# Sequence Changes in a Two-Helix Minibinder Against an HPr Phosphocarrier Protein

The target is an HPr family phosphocarrier protein from a gammaproteobacterium, a member of the family that relays phosphate during bacterial sugar uptake. Every structure and every binding effect described here is a computer prediction; nothing has been measured at the bench.

Target sequence: MREFDFKVHHRHGLHARPAAHVVAMTSEFDSRVRVIYNNQEVDGKSILGLLSLAAPHGACVRVKVDGPDERQVQARLLALFDHTNQEFIPSDTNE

The starting design is a minibinder of 84 residues, built mainly from two helices.

Starting design: SRRALRKIYKRVHAEVDKKPKKDIIEALKEEGRLYKAVKGLKDAEKLRRKIGKKYDKKLERISEKYEKEFEDRLEKEFGEELAQ

Modelled complex:
């Protein structure tokens, strides 16, 4: 099992766009993904679950990954939420 | 019957959550194909931004639709359970 944190750097928090990228990515893997914020735990493969966390900009989110490909999931999630990541749409970075 | 309501919540959540997952994965794949199609063009960055704004709206609509469906089903099924 892998357990780690990421920070929500997106200016609108863990909203539809970043949640969609999480679900699309986690759905490629067999591991169970649990995402925890503010004592609420949701399935990291569930768009309704992720949106229900309502994690704001700057939130620190805990993730637990357990399964055969857990290392790959961890690496992909940390890359996705890396502070310098520009994979998200330019409109999310619009000043 | 607190246990019964919890069972309804879990079942409805699982049933509704299947629908937006497919729509979201398809939308992101479509967007990705469009990004590849505009790569290397003179106005690639401007075109990417336009595509991104279109798909931001699409993802928001998908999320809102299914969040509302989930809430509506819960209200209906909770009401039916409490009426028994």
């Amino acid at each position: 099992m892998r357990e780690f944190d990421f920070k929500v750097h997106h200016r609108h928090g863990l909203h539809a766009r970043p949640a969609a990228h999480v679900v699309a990515m986690t759905s490629e893997f067999d591991s169970r993904v649990r995402v925890i914020y503010n004592n609420q735990e949701v399935d990291g493969k569930s768009i309704l679950g992720l949106l229900s966390l309502a994690a704001p900009h700057g939130a620190c989110v805990r993730v637990k990954v357990d399964g055969p490909d857990e290392r790959q999931v961890q690496a992909r999630l940390l890359a996705l939420f890396d502070h310098t990541n520009q994979e998200f749409i330019p409109s999310d970075t619009n000043e | 019957s607190r246990r019964a309501l919890r069972k309804i919540y879990k079942r409805v959540h699982a049933e509704v959550d299947k629908k937006p997952k497919k729509d979201i994965i398809e939308a992101l794949k479509e967007e990705g194909r469009l990004y590849k199609a505009v790569k290397g063009l003179k106005d690639a960055e401007k075109l990417r931004r336009k595509i991104g704004k279109k798909y931001d709206k699409k993802l928001e609509r998908i999320s809102e639709k299914y969040e509302k469906e989930f809430e509506d089903r819960l209200e209906k099924e909770f009401g039916e359970e409490l009426a028994q």

Both helices face the target. In helix 1, the binder's His13 and Val16 rest against the target's Leu48, Pro20 against Ile47, Ile24 against Ala20 and Ile47, and Leu28 against Ala20 and His21. Binder Asp17 hydrogen-bonds to the target's Ser46 and to the backbone of Ile47 and Leu48. The target's Arg17 is a second polar center: binder Glu31 and Asp56 form salt bridges with it, the backbone of Gly52 hydrogen-bonds to it, and Leu59 lies against it. This design is the first baseline. Each mutant below is compared with the baseline of the moment and replaces it only if it is superior by the score.

1. The first mutant carries p.Gly52His/p.Leu59Asp, both in helix 2. Together the replacements are predicted to be highly damaging, and the baseline stands. In the baseline, Gly52 offers its backbone to the target's Arg17, while Leu59 covers Arg17 and Ala20. The mutant's modelled pose is too uncertain for its contacts to be read. A likely factor is that charged Asp59 is a poor neighbor for apolar Ala20, but the pair leaves the two effects unseparated.

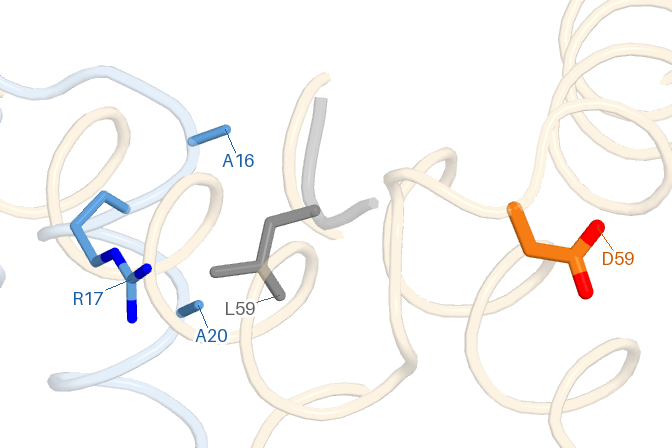
Close-up of p.Leu59Asp, laid onto the earlier design's pose, with the old side chain gray, the new one orange and the target's Ala16, Arg17 and Ala20 in blue. Throughout, dashed lines are the polar contacts of just the one model drawn; the text counts only contacts that most of the models share.

2. The next mutant combines p.Lys21Glu in helix 1 with p.Tyr55His in helix 2. It is far inferior to the baseline by the score and is not kept. Lys21 lies against the target's Val23; Glu21 instead hydrogen-bonds to Ser27. Residue 55 makes only slight contact with Arg17 before and after, and binder Leu28 loses its contact with Ala20. The reversal of charge at position 21 may be part of the cost, though the new hydrogen bond does not show it and the pair hides each share.

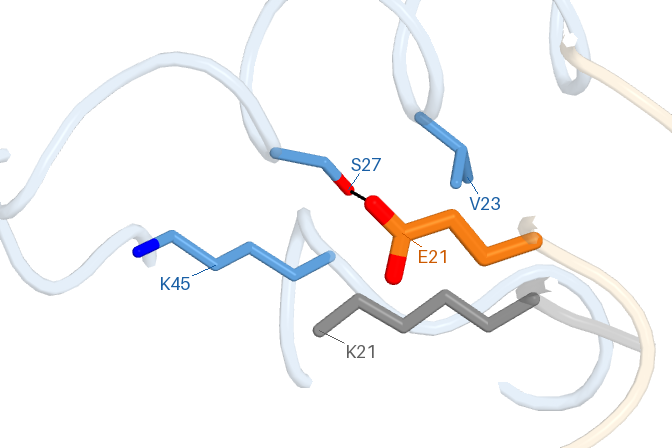
Close-up of p.Lys21Glu, with the target's Val23, Ser27 and Lys45.

3. A single replacement, p.Ser63Ile, puts a larger apolar side chain in helix 2. It is predicted to be tolerated, with no real change, so the baseline stays. Ser63 only grazes the target's Ala16, Ile47 and Leu51, whereas Ile63 sits firmly against all three. Elsewhere, binder His13 and Val16 lose Leu48, and Glu67 loses Leu51. The gain in apolar contact is probably offset by these losses.

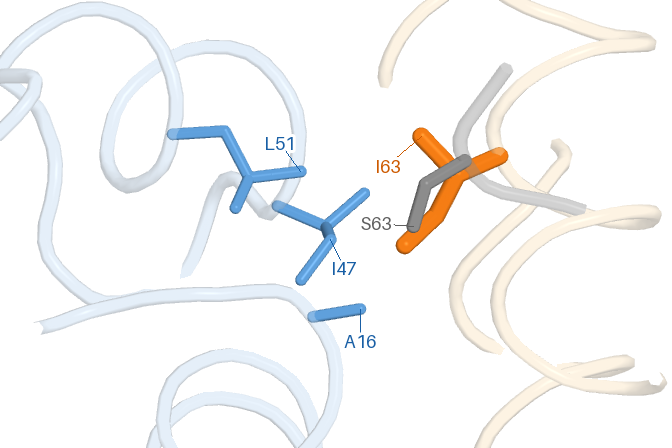
Close-up of p.Ser63Ile, with the target's Ala16, Ile47 and Leu51.

4. Two positions in helix 2 change in p.Arg49Lys/p.Gly52Arg. Computed binding stays about level, and the baseline is unchanged. Residue 49 has no steady target contact in either form. Arg52 keeps the backbone hydrogen bond to the target's Arg17, lies along that residue despite their like charges, and forms a salt bridge with Glu87. Leu28 and Lys29 also reach Pro90, and Arg33 pairs with Asp92. Repulsion between the two arginines may cancel some of the benefit.

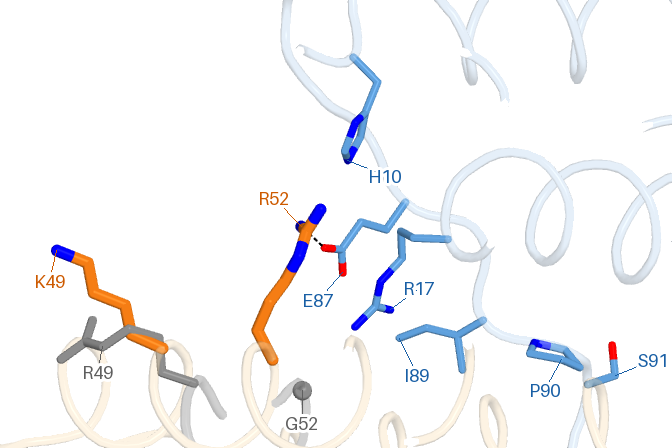
Close-up of p.Gly52Arg and p.Arg49Lys, with the target's His10, Arg17, Glu87, Ile89, Pro90 and Ser91.

5. In helix 1, p.Ile24Val trims one apolar side chain. The replacement is predicted to be advantageous, and this mutant becomes the new baseline. Ile24 touches the target's Ala20 and Ile47; Val24 keeps Ala20 and gives up Ile47. The contact list, which only shrinks, does not explain the gain. Perhaps the smaller side chain simply fits better beside Ala20 in this setting.

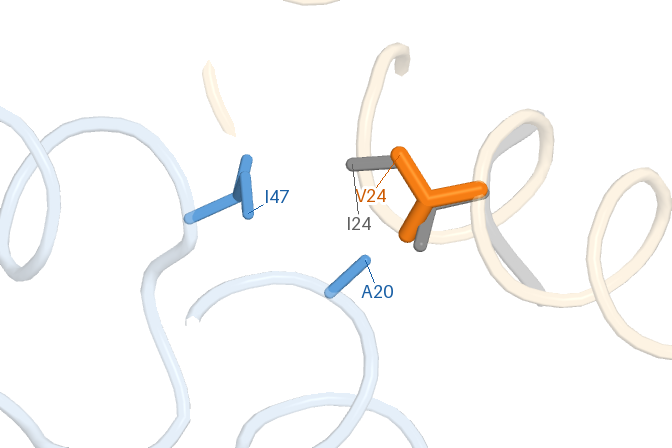
Close-up of p.Ile24Val, with the target's Ala20 and Ile47.

6. With Val24 in place, p.Asp17Gly/p.Glu31Asp alters two acidic positions in helix 1. The pair is predicted to destabilize the complex severely, and the baseline holds. Asp17 hydrogen-bonds to the target's Ser46 and to the backbone of Ile47 and Leu48; Glu31 forms a salt bridge with Arg17. No trustworthy pose emerges for the mutant, so its contacts remain unknown. Glycine has no side chain with which to replace Asp17's hydrogen bonds, a probable cost, but the shorter acid at 31 may also contribute.

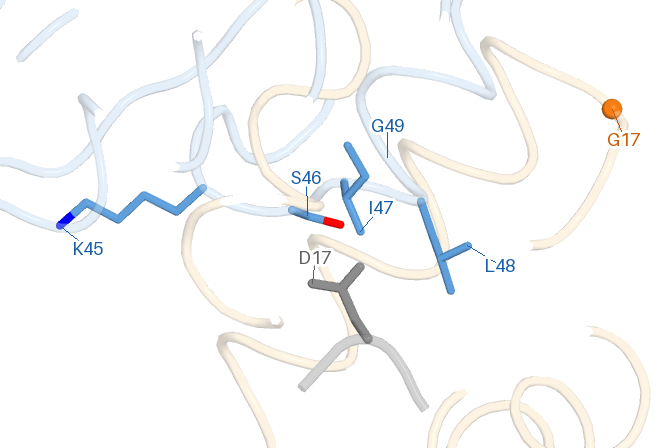
Close-up of p.Asp17Gly, laid onto the earlier design's pose, with the target's Lys45, Ser46, Ile47, Leu48 and Gly49.

7. Far along helix 2, p.Gly79Glu puts an acidic side chain in place of glycine. It is predicted to be tolerated: the score hardly moves and the baseline is retained. Neither residue has a steady contact with the target. Distance from the interface is the likely reason that even a new charge has little effect.

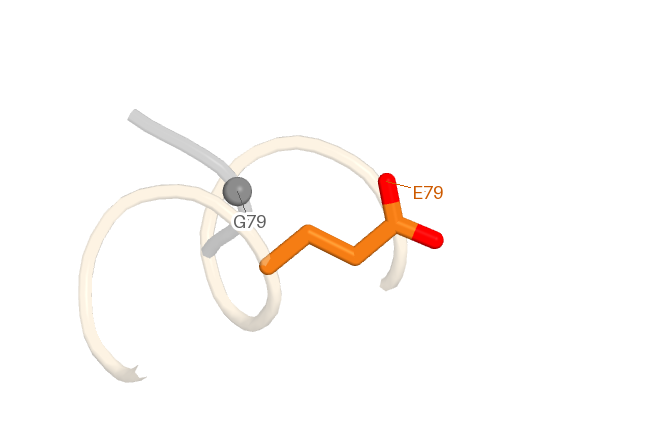
Close-up of p.Gly79Glu, with no target residue close enough to be drawn.

8. The neighboring replacements p.Tyr66Glu/p.Glu67Ile are made in helix 2. By the score this mutant is far inferior, and it is dropped. Tyr66 lightly meets the target's Leu48, and Glu67 rests against Leu51. The mutant yields no reliable pose, so its new contacts cannot be described. A charged Glu66 near apolar Leu48 is a plausible problem, yet nothing here separates it from the change at 67.

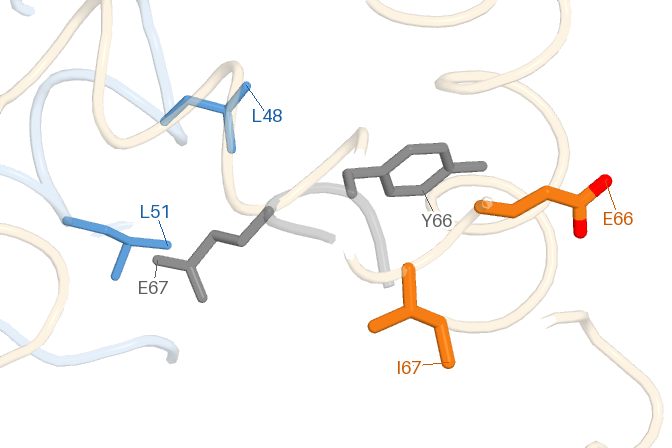
Close-up of p.Glu67Ile and p.Tyr66Glu, laid onto the earlier design's pose, with the target's Leu48 and Leu51.

9. One replacement in each helix makes up p.Leu28Val/p.Asp56Asn. Computed binding goes down sharply, and the baseline remains. Val28 keeps Leu28's contacts with the target's Ala20 and His21 and adds Ala24. Asn56 still lies against Arg17 but has lost the salt bridge, while binder Glu31 gains a hydrogen bond to His21. Loss of the negative charge at 56 is the clearest deficit, although the pair does not prove it responsible.

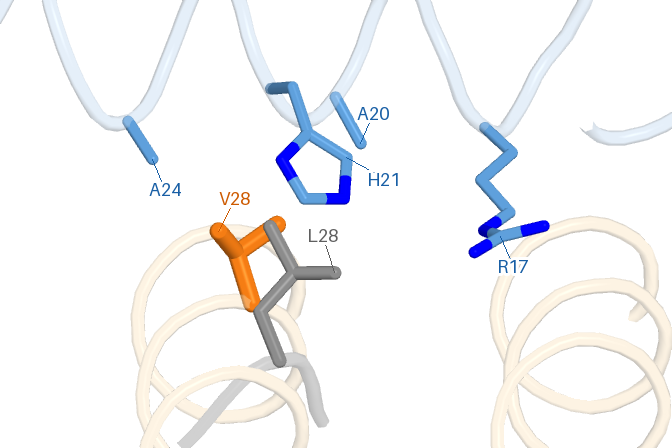
Close-up of p.Leu28Val, with the target's Arg17, Ala20, His21 and Ala24.

10. Here p.Asp56Leu stands alone, so its effect can be isolated. It is predicted to be strongly damaging, and the baseline is kept. Asp56 forms a salt bridge with the target's Arg17; Leu56 touches the same residue but cannot pair with its charge. Phe70, also in helix 2, loses its contact with Leu48. The simplest inference is that apolar contact does not make up for the missing carboxylate.

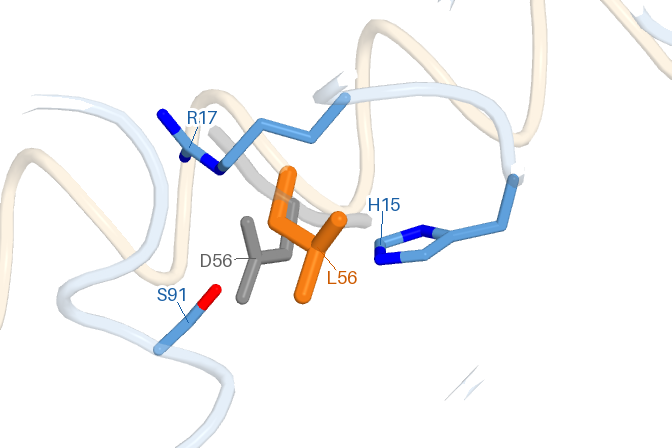
Close-up of p.Asp56Leu, with the target's His15, Arg17 and Ser91.

11. Both acidic partners of the target's Arg17 change in p.Glu31Met/p.Asp56Glu. The mutant is predicted to be far less favorable, leaving the baseline in place. Beforehand, Glu31 and Asp56 each form a salt bridge with Arg17. Afterward the modelled pose is not dependable enough to show what remains. Met31 cannot supply a charge, and Glu56 keeps the charge on a longer side chain; either change may upset the arrangement.

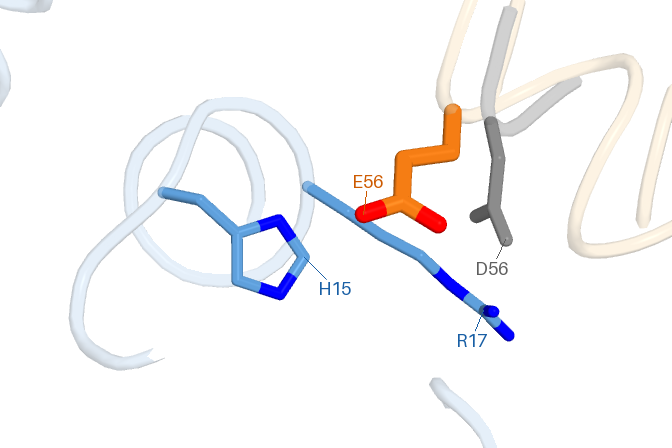
Close-up of p.Asp56Glu, with the target's His15 and Arg17.

12. Position 52 is revisited in p.Pro20Met/p.Gly52Arg, now with a helix 1 replacement. The pair is predicted to be advantageous, and the mutant becomes the baseline. Pro20 meets the target's Ile47; Met20 meets both Ile47 and Leu51. Arg52 retains the backbone hydrogen bond to Arg17, lies against that like-charged residue and forms a salt bridge with Glu87. The pose shifts, bringing Ile25, Leu28 and Lys29 to Pro90, while Leu59 leaves Ala20. The added apolar contact and the new salt bridge may both help, but their shares are unknown.

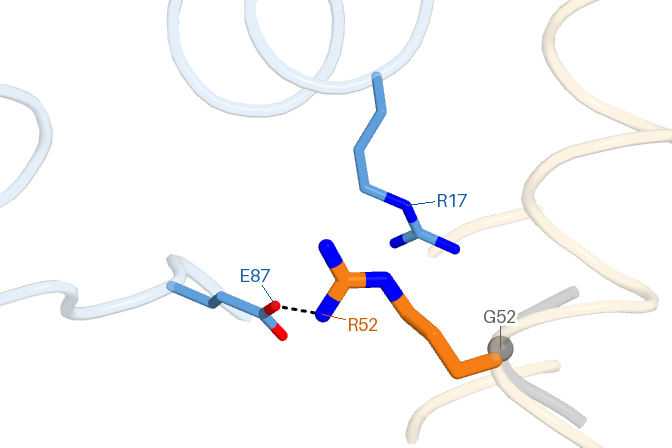
Close-up of p.Gly52Arg, with the target's Arg17 and Glu87.

13. Starting from that baseline, p.Met20Gly removes the new side chain. The replacement is predicted to be tolerated, with computed binding about even, and Met20 stays. Met20 contacts the target's Ile47 and Leu51, while Gly20 only skims Ile47. Lys21 gains a hydrogen bond to Ser27, and Glu67 now reaches Leu51. Those gains may compensate for the lost bulk.

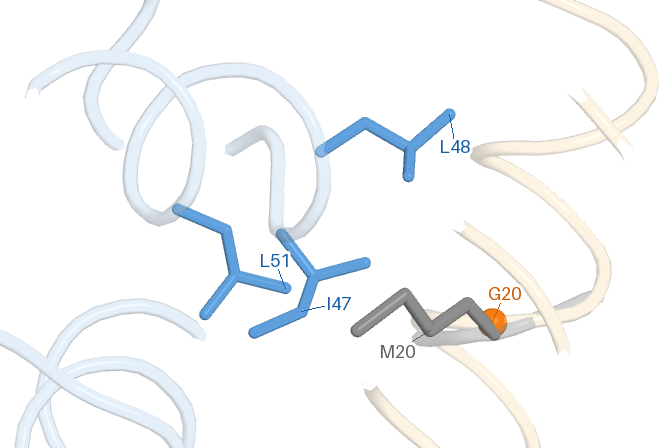
Close-up of p.Met20Gly, with the target's Ile47, Leu48 and Leu51.

14. In helix 2, p.Tyr55Phe removes a hydroxyl group while keeping the aromatic ring. There is no meaningful shift in the score, and the baseline carries on. Both side chains sit at the margin of the target's Arg17, and Lys21 gains a hydrogen bond to Ser27. The hydroxyl probably matters little because the residue has so little contact to begin with.

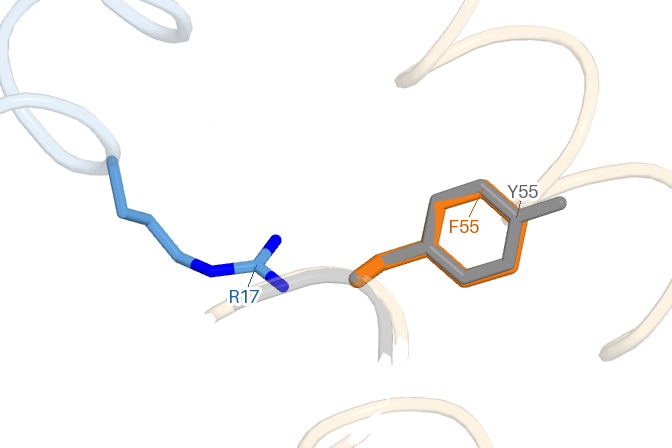
Close-up of p.Tyr55Phe, with the target's Arg17.

15. Two acidic positions, one in each helix, change together in p.Asp17Leu/p.Glu67Lys. This mutant is predicted to destabilize the complex strongly, so the baseline survives. Asp17's hydrogen bonds to the target's Ser46 and to the backbone of Ile47 and Leu48 disappear; Leu17 keeps only contact with Ser46. Lys67 retains a faint touch on Leu48 but not Leu51. His13 and Lys21 gain hydrogen bonds to Ser46 and Ser27, and Val24 reaches Ile47, yet Val16 loses Leu48, Met20 loses Leu51, and Lys21 loses the backbone of Lys45. Leucine's inability to hydrogen-bond through its side chain is a likely cause, though Lys67 may share it.

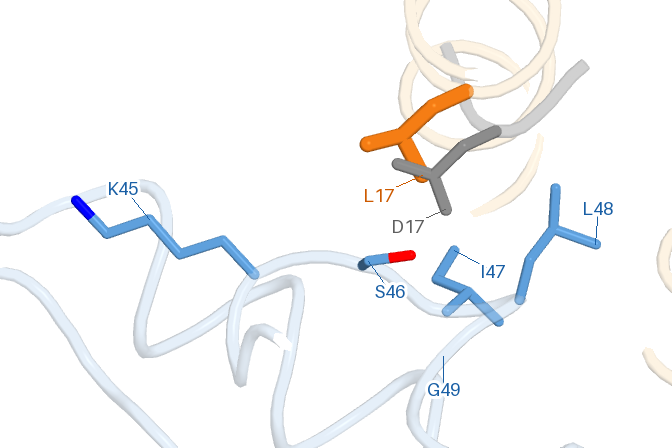
Close-up of p.Asp17Leu, with the target's Lys45, Ser46, Ile47, Leu48 and Gly49.

16. The replacement p.Val24Ile restores the starting residue at position 24 in the present baseline. It is predicted to be tolerated, neither better nor worse to any clear degree, and Val24 is retained. Both side chains touch the target's Ala20. With Ile24, Leu59 regains Ala20 but Met20 loses Leu51, an exchange that may roughly balance.

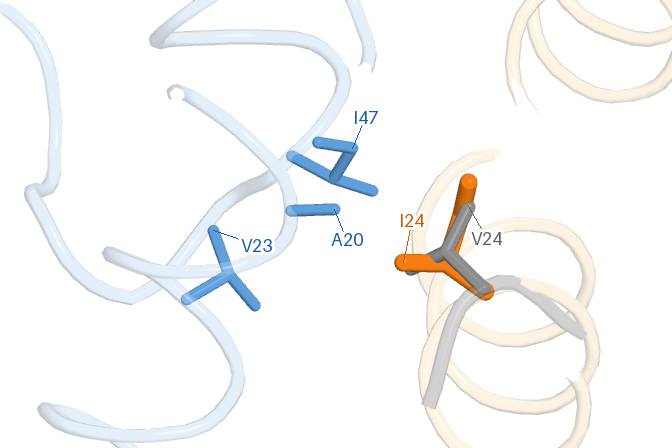
Close-up of p.Val24Ile, with the target's Ala20, Val23 and Ile47.

17. Two charged side chains in helix 1 are neutralized in p.Glu31Gln/p.Lys36Val. Computed binding is essentially unaltered, and the baseline stays. Glu31's salt bridge with the target's Arg17 gives way to Gln31's hydrogen bonds to Arg17 and Glu87, plus contact with Ile89. Val36 loses the salt bridge that Lys36 makes with Glu95. Lys21 also hydrogen-bonds to Ser27, and Tyr35 engages Glu87. Glutamine's polarity probably preserves enough of the link to Arg17.

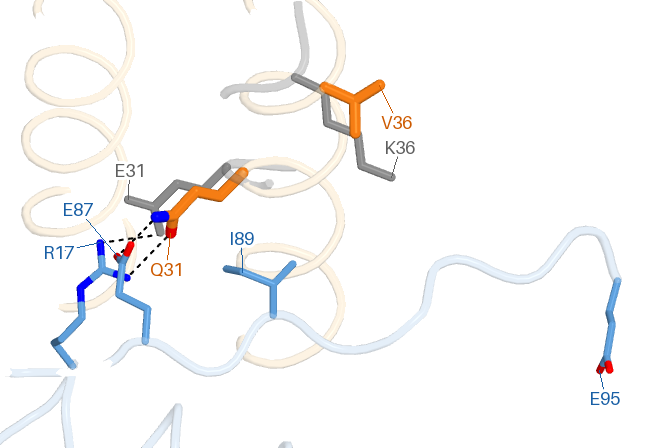
Close-up of p.Glu31Gln and p.Lys36Val, with the target's Arg17, Glu87, Ile89 and Glu95.

18. The mutant p.Leu28Phe/p.Arg52Asn enlarges one side chain and shortens another. It is inferior by the score, and the baseline is not replaced. Phe28 keeps the target's Ala20, His21 and Pro90 and adds Ala24. Asn52 keeps the backbone hydrogen bond to Arg17 but loses the side-chain contact there and the salt bridge with Glu87. Tyr35 gains Ile89, while Met20 loses Leu51 and both Ile25 and Lys29 lose Pro90. The missing charge at 52 may weaken the fit, but Phe28 could contribute too.

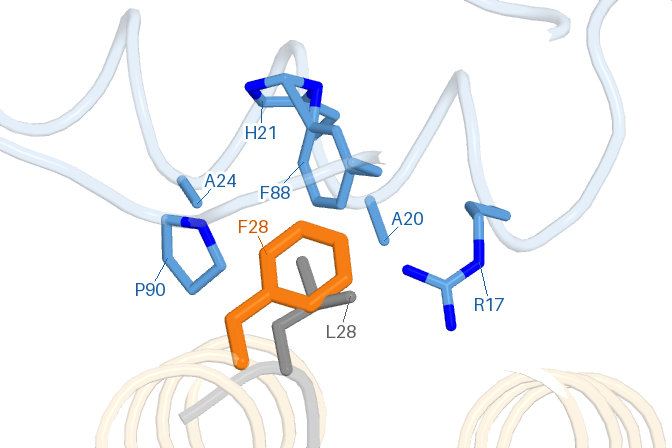
Close-up of p.Leu28Phe, with the target's Arg17, Ala20, His21, Ala24, Phe88 and Pro90.

The best design overall is therefore the baseline formed by p.Pro20Met/p.Ile24Val/p.Gly52Arg. It is far superior to the starting design by the score, and its predicted interface is modelled with confidence.

Final design: SRRALRKIYKRVHAEVDKKMKKDVIEALKEEGRLYKAVKGLKDAEKLRRKIRKKYDKKLERISEKYEKEFEDRLEKEFGEELAQ

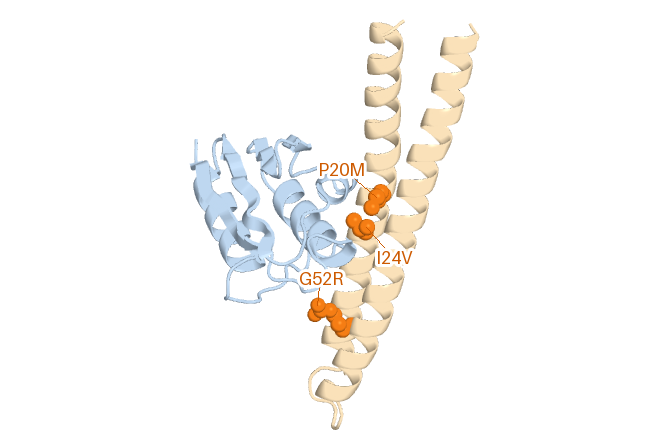
The whole final complex, with the target pale blue, the binder pale orange and the side chains that differ from the start shown as orange spheres.

What this target wants from a binder, as far as the predictions show, is acidic or polar partners around its Arg17 and apolar cover beside it. The firmest lesson is at binder position 56: aspartate is favored, and leucine alone is strongly damaging. Asparagine and glutamate also appear only in poor mutants, but each with a second replacement. At position 31, glutamate serves well; glutamine is tolerated alongside p.Lys36Val, so a full charge there seems not to be essential.

Around the target's Ser46, Ile47 and Leu48, the predictions favor keeping Asp17, whose side chain can hydrogen-bond to exposed backbone. Glycine and leucine both accompany large losses, though never alone. Nearby, position 24 suits a modest apolar residue: valine is better than isoleucine in the first setting and equal to it in the later one. Position 20 accepts methionine or glycine, so the methionine side chain is not itself shown to be necessary.

Leucine at 28 and 59 covers the region of Ala20, His21 and Arg17. Their replacements fare badly only in pairs, so keeping leucine is the cautious choice. Arginine at 52 can reach Glu87 and belongs to the favored design, but its separate value is unproven: it is neutral in one pair and advantageous in another. Lys21, Tyr66 and Glu67 also merit caution, since their changes occur only in damaging pairs.

The predictions advise against removing the acid at 56, and more tentatively against losing the one at 17 or placing an acid at 59. Positions 55 and 63 tolerate the single changes to phenylalanine and isoleucine, and position 79, away from the interface, accepts glutamate. These places offer freedom, but little predicted gain.